The starting design is a 94-residue helical minibinder that lays its second and third helices against a bacterial DUF4391 domain-containing protein. All structures and outcomes described here are computed predictions, and none has been measured.

Target sequence: MAVKTFNLPQKAFVNKFIPKSKFFEKAKVNSKIQQEFTDAIVRITWAYKLAENTINISGTDSMEELQIFNMQLKQKEIPKNVLKVIDKAIPSAILYTFEFENNFAYGITTKENAEQRYFFSDWNKELNFDFTGNTIEHIYQKIIKLFIQDKAGITIKNESFETILEKERQLANLEREIASLQNKIRTEKQFNKQVAYNKILRNKLKEKEFLKK

Starting binder: VDWYALRESLTPEQRRALRRYMRQQYRQMMQNYRDQLREIREAMREARRMGRQGKRKLAREEMRELRLVRRQVKQERREVVRAYREISRILFGD

Modelled complex:
């Protein structure tokens, strides 16, 4: 219900079924990935197309369109490998809506770059997407900001999109370093090394909290 | 939504405009369901072709998945039809 419908102009409504096999040919996937599609996905629907001719908002050279795909799932689990195949096959940005029984979630990836990242909402967490803006890319950036604020716990101020992405990147690196340190502490037998690792860990945790502010 | 309260708040002109808008939306939704069912039938033909080319296990799995999707789309259409008729009766006496 809330996952399937958005307040968008009628011209933006597509509601076309996409057979899974369409992605197999285009992305040249192996049999393991084809089985992942079958195991994870009931139905893929191209729900909406956001473009100049559908919502009267211009694109940019980097982003002419934003698609909304509805993903009806067989399990309460987001199939990340399947999404990688879909995003590889389709050049435009995609906002995903996920459904499993009465559960819903959302997902989106960053633009094509050397570092592609996915953002997912928690299950059953409403996100209020704002499909207005000066360009399609601006709408996309606002959506990404909403995911970052919701998931990473960063307070979004009137900062540029690039600054917010850099903050999220720094937080992700810190979380990876913290997890590595916690593992080292768990397995370290020498007391003096445990003390040293714990000191570093405390500083990293403090840095993490500062970046969230 | 309280459709009875909405009915009481509309002027005759607003009521006519809402009726035209809802009918247009309904017609577009019905056309989209027809298009989806056509796309599913095309996918079924492709799955049968794949089976004739010797990929019978994959074709049977794809046909099973497509029958499930077709059943779901038909059910969704029936729910929209039922909802449209109910709301139209309340708001417009249709």
């Amino acid at each position: 219900m809330a996952v399937k419908t958005f307040n968008l102009p009628q011209k933006a409504f597509v509601n076309k079924f996409i057979p899974k096999s369409k992605f197999f040919e285009k992305a040249k996937v192996n049999s393991k990935i084809q089985q992942e599609f079958t195991d994870a996905i009931v139905r893929i629907t191209w729900a909406y197309k956001l473009a100049e001719n559908t919502i009267n908002i211009s694109g940019t050279d980097s982003m002419e369109e934003l698609q909304i795909f509805n993903m009806q799932l067989k399990q309460k689990e987001i199939p990340k490998n399947v999404l990688k195949v879909i995003d590889k096959a389709i050049p435009s940005a995609i906002l995903y809506t996920f459904e499993f029984e009465n559960n819903f979630a959302y997902g989106i990836t960053t633009k094509e770059n050397a570092e592609q990242r996915y953002f997912f909402s928690d299950w059953n967490k409403e996100l209020n997407f704002d499909f207005t803006g000066n360009t399609i890319e601006h709408i996309y950036q606002k959506i990404i900001k909403l995911f970052i604020q919701d998931k990473a716990g960063i307070t979004i101020k009137n900062e540029s999109f690039e600054t917010i992405l850099e903050k999220e990147r720094q937080l992700a690196n810190l979380e990876r370093e913290i997890a590595s340190l916690q593992n080292k502490i768990r397995t370290e037998k020498q007391f003096n090394k445990q003390v040293a690792y714990n000191k570093i860990l405390r500083n990293k945790l403090k840095e993490k909290e500062f970046l969230k502010k | 939504v309280d459709w009875y309260a909405l009915r009481e708040s509309l002027t005759p002109e607003q009521r006519r405009a809402l009726r035209r808008y809802m009918r247009q939306q309904y017609r577009q939704m019905m056309q989209n369901y027809r298009d989806q069912l056509r796309e599913i039938r095309e996918a079924m033909r492709e799955a049968r072709r794949m089976g004739r080319q010797g990929k019978r296990k994959l074709a049977r799995e794809e046909m099973r998945e497509l029958r499930l999707v077709r059943r779901q789309v038909k059910q969704e259409r029936r729910e929209v039809v039922r909802a449209y008729r109910e709301i139209s009766r309340i708001l417009f006496g249709d």

On binder helix 2, Gln28 and Gln36 hydrogen-bond to target Gln10 and Asn15, respectively. Binder Glu39 rests against target Lys16 and bonds to the backbone of Phe17, both in a strand, while binder Ala43 meets target Pro19. The target's Phe17 also contacts binder Ile40 and, from helix 3, Leu66 and Val69. Helix 3 adds salt bridges from Glu65 to target Lys20 and Lys74, and from Glu76 to target Arg43.

Each mutant is made from, and compared with, the best design so far, called the reference. At first this is the starting design.

## Mutant 1: p.Glu76Gln

In silico, the affinity of p.Glu76Gln falls far below that of the reference. Glutamine is about the size of glutamate but lacks the charge that pairs with target Arg43. The mutant cannot be placed reliably on the target, so blaming the lost salt bridge is an inference.

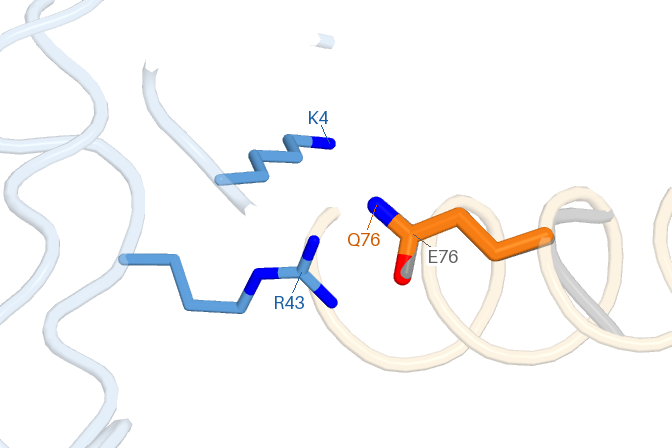
Close-up of p.Glu76Gln laid onto the reference pose, with the old side chain gray, the new one orange, and target Lys4 and Arg43 blue. These views use one predicted model apiece and draw its polar contacts as dashes; the text counts only contacts that most of the models share.

## Mutant 2: p.Val69Gln

The predicted effect of p.Val69Gln on binding is strongly negative. Valine on helix 3 nestles against target Phe17 and Arg43, whereas the mutant has no dependable pose. A longer, polar side chain probably suits this spot beside an aromatic ring poorly.

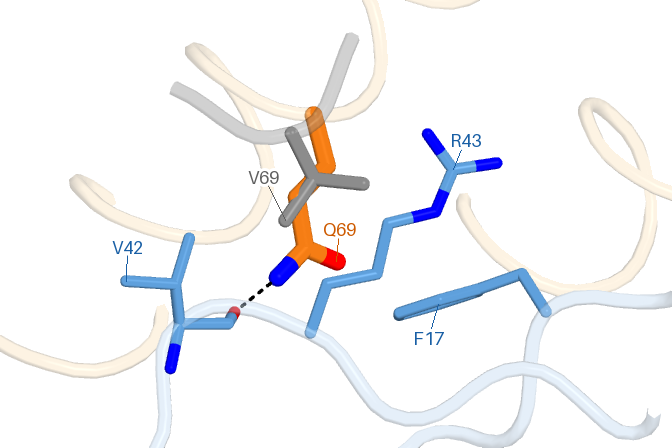
The p.Val69Gln edit with target Phe17, Val42 and Arg43.

## Mutant 3: p.Leu68Arg

For p.Leu68Arg, modelled binding moves in neither direction, and the edit is not kept. Leucine on helix 3 has no lasting contact. Arginine reaches target Val42 but brings its positive charge near target Lys74, and binder Gln36 loses a hydrogen bond to target Asn15. These changes may cancel.

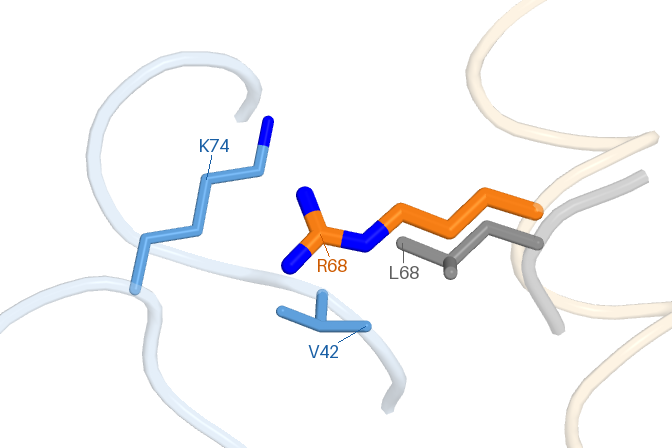
The p.Leu68Arg edit with target Val42 and Lys74.

## Mutant 4: p.Glu76Ser

The computed consequence of p.Glu76Ser for complex formation is a loss. Serine is short and neutral, so it cannot replace the salt bridge to target Arg43. No trustworthy pose emerges, leaving it unexplained why serine costs less than glutamine.

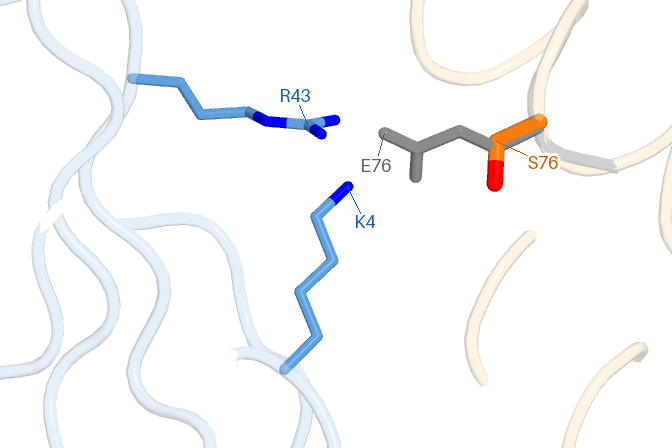
The p.Glu76Ser edit on the reference pose, with target Lys4 and Arg43.

## Mutant 5: p.Gln72Trp

With p.Gln72Trp, the binder is expected to hold the target less strongly. The binder's Gln72, on helix 3, only grazes the target's Val42, Arg43 and Gln72. The mutant's placement is uncertain, but a bulky indole ring may not fit so close to these strand residues.

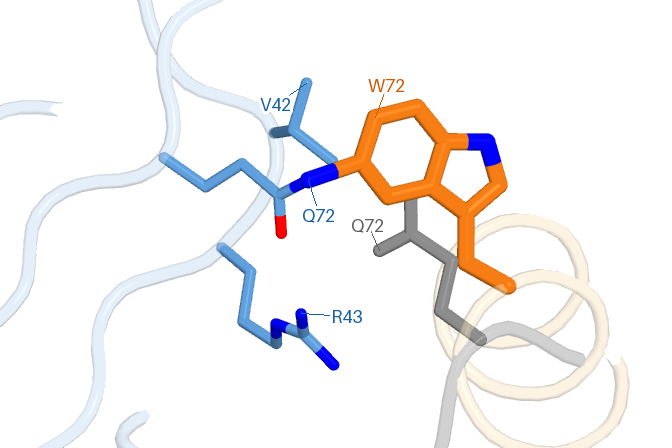
The binder's p.Gln72Trp edit with target Val42, Arg43 and Gln72.

## Mutant 6: p.Glu76Trp

Following p.Glu76Trp, the target is predicted to be bound far worse than by the reference. Again the acidic partner of target Arg43 is gone and the pose is unresolved. Amide, small and aromatic replacements all do worse, which points to charge as the property that matters here.

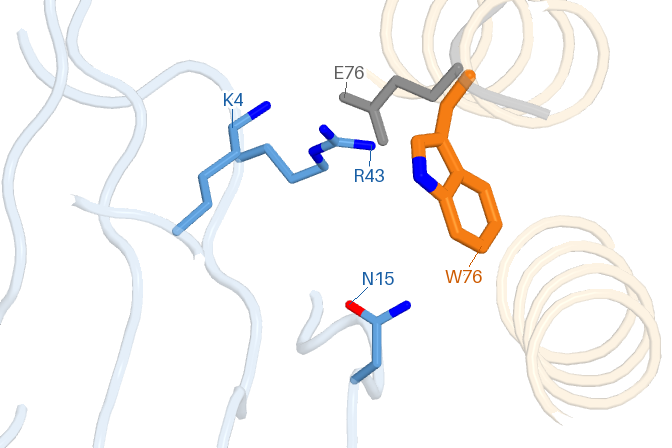
The p.Glu76Trp edit on the reference pose, with target Lys4, Asn15 and Arg43.

## Mutant 7: p.Ala43Gln

The computed affinity of p.Ala43Gln is on par with the reference. Glutamine keeps alanine's contact with target Pro19 and adds a hydrogen bond to target Ser21. Along helix 2, Gln25 and Asn32 gain bonds to target Gln10 and the Val14 backbone, while binder Gln36 loses one to target Asn15. Extra hydrogen bonds need not help, perhaps because they replace bonds to water. Alanine stays.

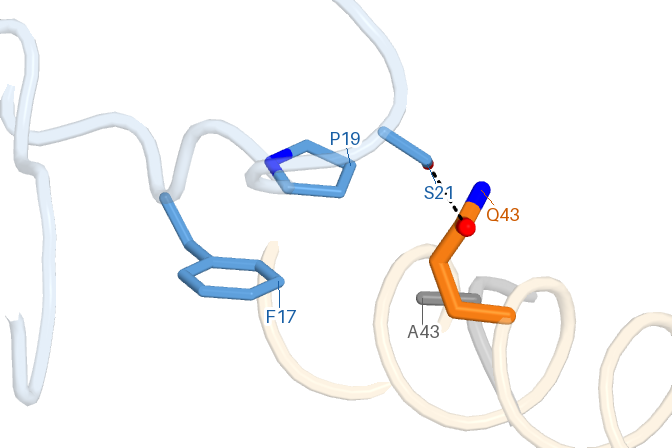
The p.Ala43Gln edit with target Phe17, Pro19 and Ser21.

## Mutant 8: p.Val73Trp

The modelled effect of p.Val73Trp on binding is negative. Valine on helix 3 just brushes target Arg43, and with tryptophan the binder finds no convincing position. A light contact does not guarantee spare room, and the large ring may crowd the interface.

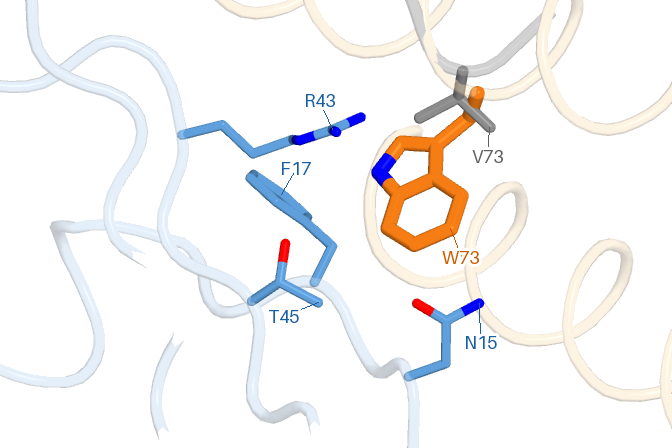
The p.Val73Trp edit with target Asn15, Phe17, Arg43 and Thr45.

## Mutant 9: p.Val73Glu

For p.Val73Glu, predicted binding moves downward. An acid could in principle turn valine's faint contact with target Arg43 into a salt bridge, but there is no reliable pose to support that. Like tryptophan, glutamate is larger than valine, so the site may prefer a compact side chain.

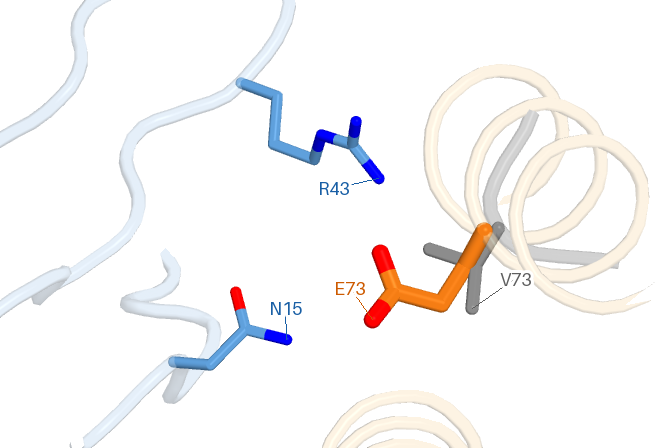
The p.Val73Glu edit on the reference pose, with target Asn15 and Arg43.

## Mutant 10: p.Glu39Asp

The p.Glu39Asp edit brings a large predicted gain in complex formation. Glutamate on helix 2 leans on target Lys16 and hydrogen-bonds to the Phe17 backbone. Aspartate keeps that bond, forms a salt bridge with Lys16 and lies against Phe17. Elsewhere, the backbone of binder Asn32 bonds to target Asn15, and binder Val73 settles onto target Arg43. The same charge on a side chain one carbon shorter seems to seat the helix better along the strand. This mutant becomes the reference.

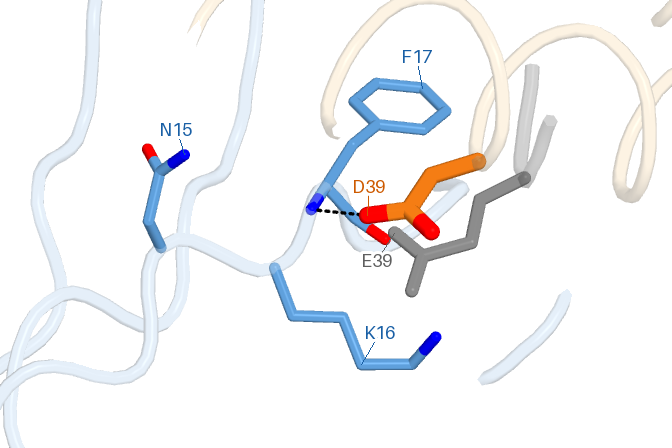
The p.Glu39Asp edit with target Asn15, Lys16 and Phe17.

## Mutant 11: p.Gln25Val

Edited by p.Gln25Val, the new reference is expected to bind less strongly. Gln25 on helix 2 has no consistent partner, and valine only skims target Gln10. Farther along, binder Asn32 loses its contacts with target Phe13 and Asn15, and binder Gln36 switches from the Asn15 side chain to its backbone and to target Arg43. The cost may lie in this rearrangement.

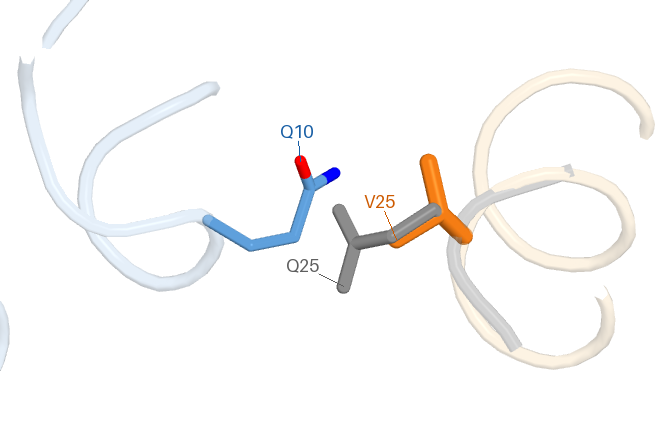
The p.Gln25Val edit with target Gln10, the old binder laid onto the new pose.

## Mutant 12: p.Gln28Lys

After p.Gln28Lys, the target is modelled as bound less well than by the reference. In this reference, Gln28 on helix 2 no longer holds target Gln10, and lysine scarcely reaches it. Binder Asn32 trades its contacts with target Phe13 and Asn15 for bonds to the Val14 and Asn15 backbone, while binder Gln36 exchanges target Asn15 for Arg43. Again the harm may be indirect.

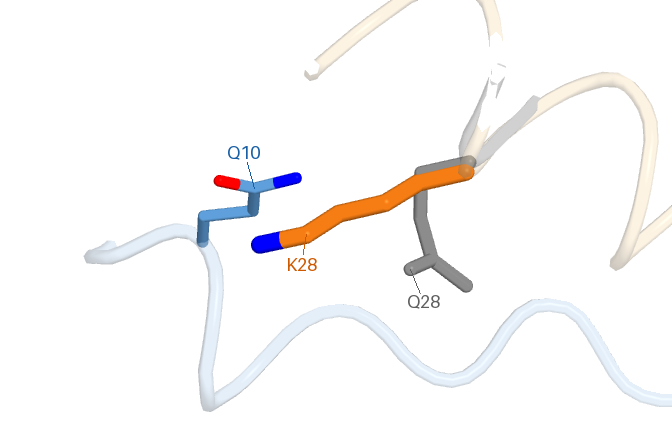
The p.Gln28Lys edit with target Gln10, the old binder laid onto the new pose.

## Mutant 13: p.Gln36Ser

In silico, the affinity of p.Gln36Ser improves over the reference. Glutamine on helix 2 bonds to target Asn15, whereas serine bonds to the backbone of target Phe17 and sits against that residue. The pose shifts, bringing binder Gln25 onto target Gln10 and binder Met29 onto target Phe13. Binder Asn32 leaves target Phe13 and Asn15 for the Val14 backbone, and binder Asp39 loses its salt bridge to target Lys16. A snugger fit at Phe17 plausibly outweighs these losses. The edit is carried forward.

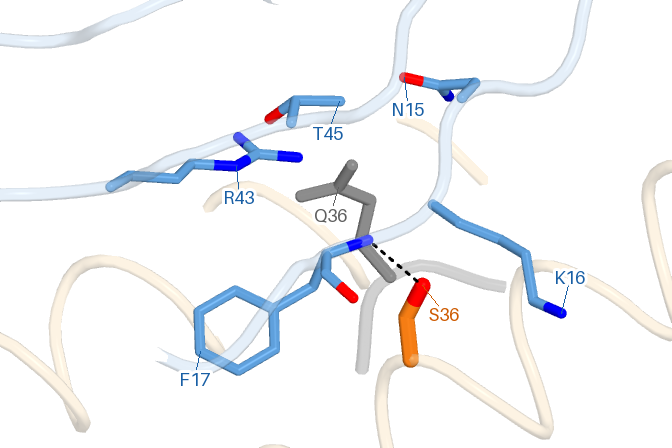
The p.Gln36Ser edit with target Asn15, Lys16, Phe17, Arg43 and Thr45.

## Mutant 14: p.Val69Arg

The computed effect of p.Val69Arg on binding is severely negative. Valine still lies against target Phe17 and Arg43, and the mutant yields no credible arrangement. Repulsion from Arg43 may contribute, but neutral glutamine also does badly, so the shared problem is probably the loss of a compact hydrophobic group.

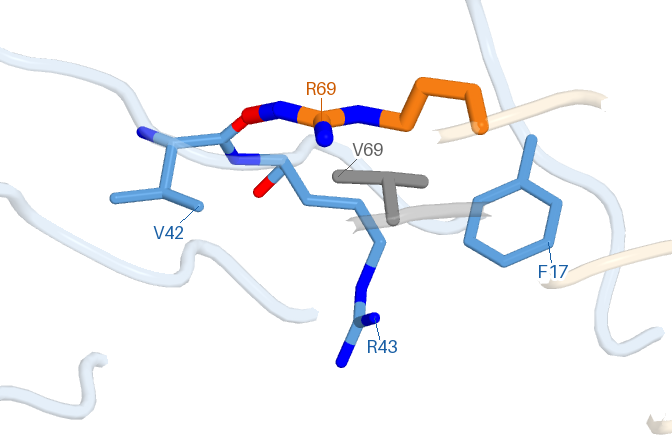
The p.Val69Arg edit with target Phe17, Val42 and Arg43.

## Mutant 15: p.Val73Met

With p.Val73Met, the direction of predicted binding is downward. Valine lightly touches target Arg43 in this reference. Methionine extends to target Asn15 and Phe17 as well, but settles against none of them. Even a flexible hydrophobic replacement does worse, supporting the inference that size is limiting.

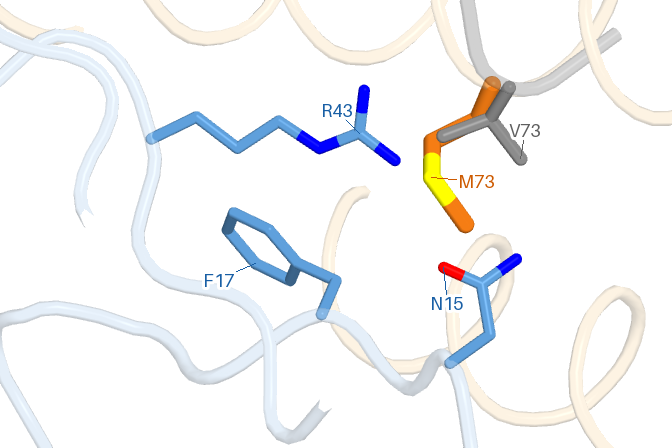
The p.Val73Met edit with target Asn15, Phe17 and Arg43.

## Mutant 16: p.Ile40Tyr

The p.Ile40Tyr edit makes no appreciable difference to modelled complex formation. Isoleucine on helix 2 presses against target Phe17, which tyrosine hardly meets. Binder Asp39 moves its packing from target Phe17 to Pro19 and forms a salt bridge with target Lys22, and binder Ala43 also gains Pro19. These contacts may compensate for the looser hold on Phe17. Isoleucine is retained.

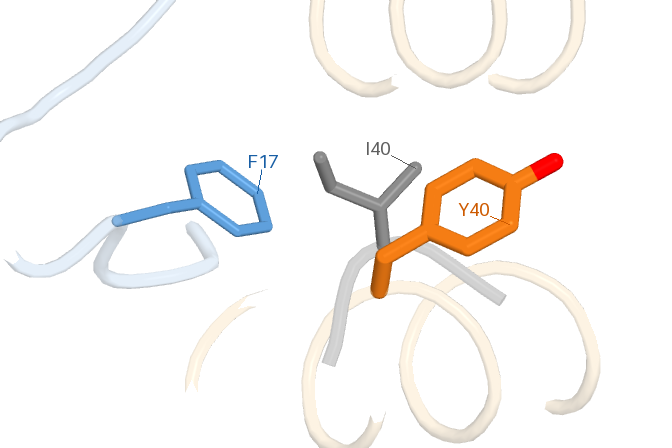
The p.Ile40Tyr edit with target Phe17.

## Mutant 17: p.Glu65Asp

Carrying p.Glu65Asp, the binder is predicted to bind the target more strongly. In the current reference, Glu65 on helix 3 merely rests against target Lys74. Aspartate forms salt bridges with both target Lys20 and Lys74, suggesting that the shorter acid places its charge better in this pose. Binder Glu62 also meets Lys20, although binder Glu61 comes near the like-charged target Asp39. This mutant becomes the reference.

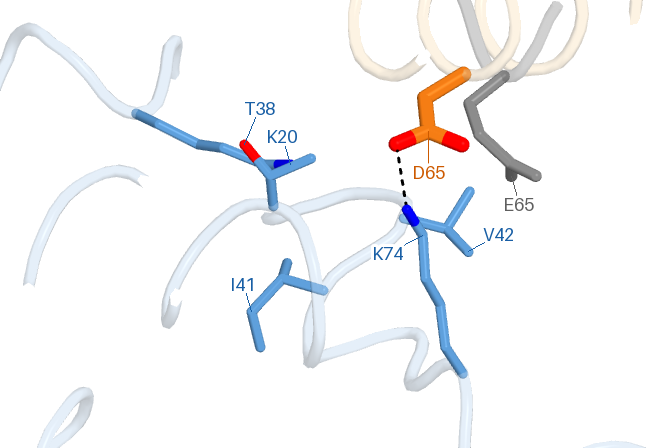
The p.Glu65Asp edit with target Lys20, Thr38, Ile41, Val42 and Lys74.

## Mutant 18: p.Leu58Gln

Following p.Leu58Gln, the target is expected to be bound about as well as by the reference. Leucine on helix 3 covers Gln34, Gln35 and Thr38 of a target helix. Glutamine gives up Gln34, keeps the other two and hydrogen-bonds to Thr38. Binder Glu61 gains a salt bridge to target Lys74, and binder Asp65 meets target Val42. This polar patch appears to accept either side chain, and the edit is not kept.

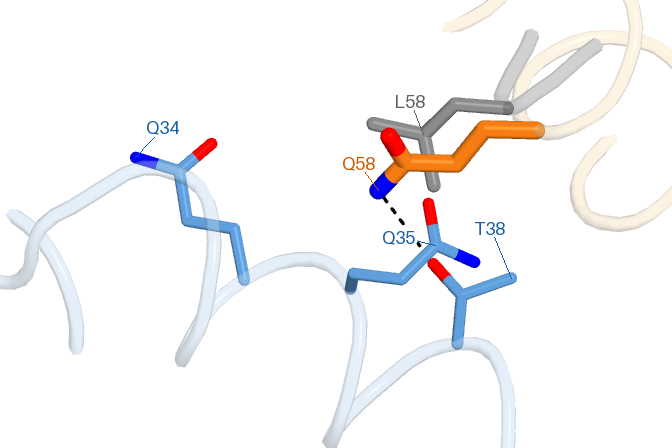
The p.Leu58Gln edit with target Gln34, Gln35 and Thr38.

## The design and its target

The best design overall is mutant 17, which combines p.Gln36Ser, p.Glu39Asp and p.Glu65Asp and is predicted to bind far better than the start, with a confidently modelled interface.

Final binder: VDWYALRESLTPEQRRALRRYMRQQYRQMMQNYRDSLRDIREAMREARRMGRQGKRKLAREEMRDLRLVRRQVKQERREVVRAYREISRILFGD

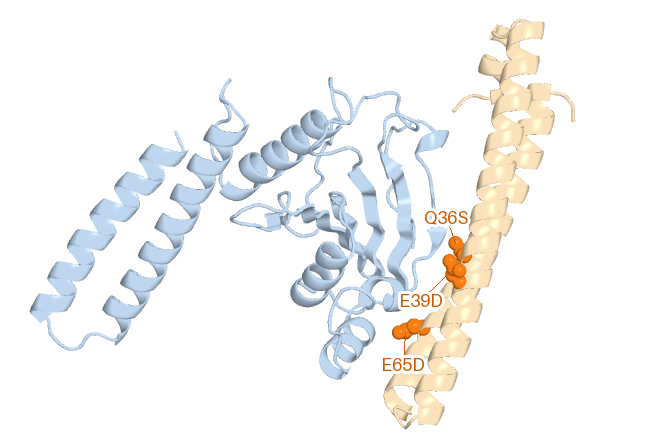
The whole final complex, with the target pale blue, the binder pale orange and the side chains that differ from the start as orange spheres.

The predictions favor a binder that surrounds target Phe17 and offers acids to the nearby basic residues. On helix 2, they favor short polar side chains facing the target strand: serine at 36, which bonds to the Phe17 backbone, and aspartate at 39. Binder Ile40, Leu66 and Val69 supply the hydrophobic contact with Phe17, although Leu66 is untested. On helix 3, they favor compact valines at 69 and 73, aspartate at 65 for target Lys20 and Lys74, and glutamate at 76 for target Arg43.

Binder positions 40, 43, 58 and 68 each tolerate the one replacement tried, without benefit. The predictions argue most strongly against removing the charge at 76 or putting a long polar or basic side chain at 69. They also disfavor larger residues at 72 and 73, and valine at 25 or lysine at 28, where an edit with little direct contact can still rearrange helix 2's hold on the target.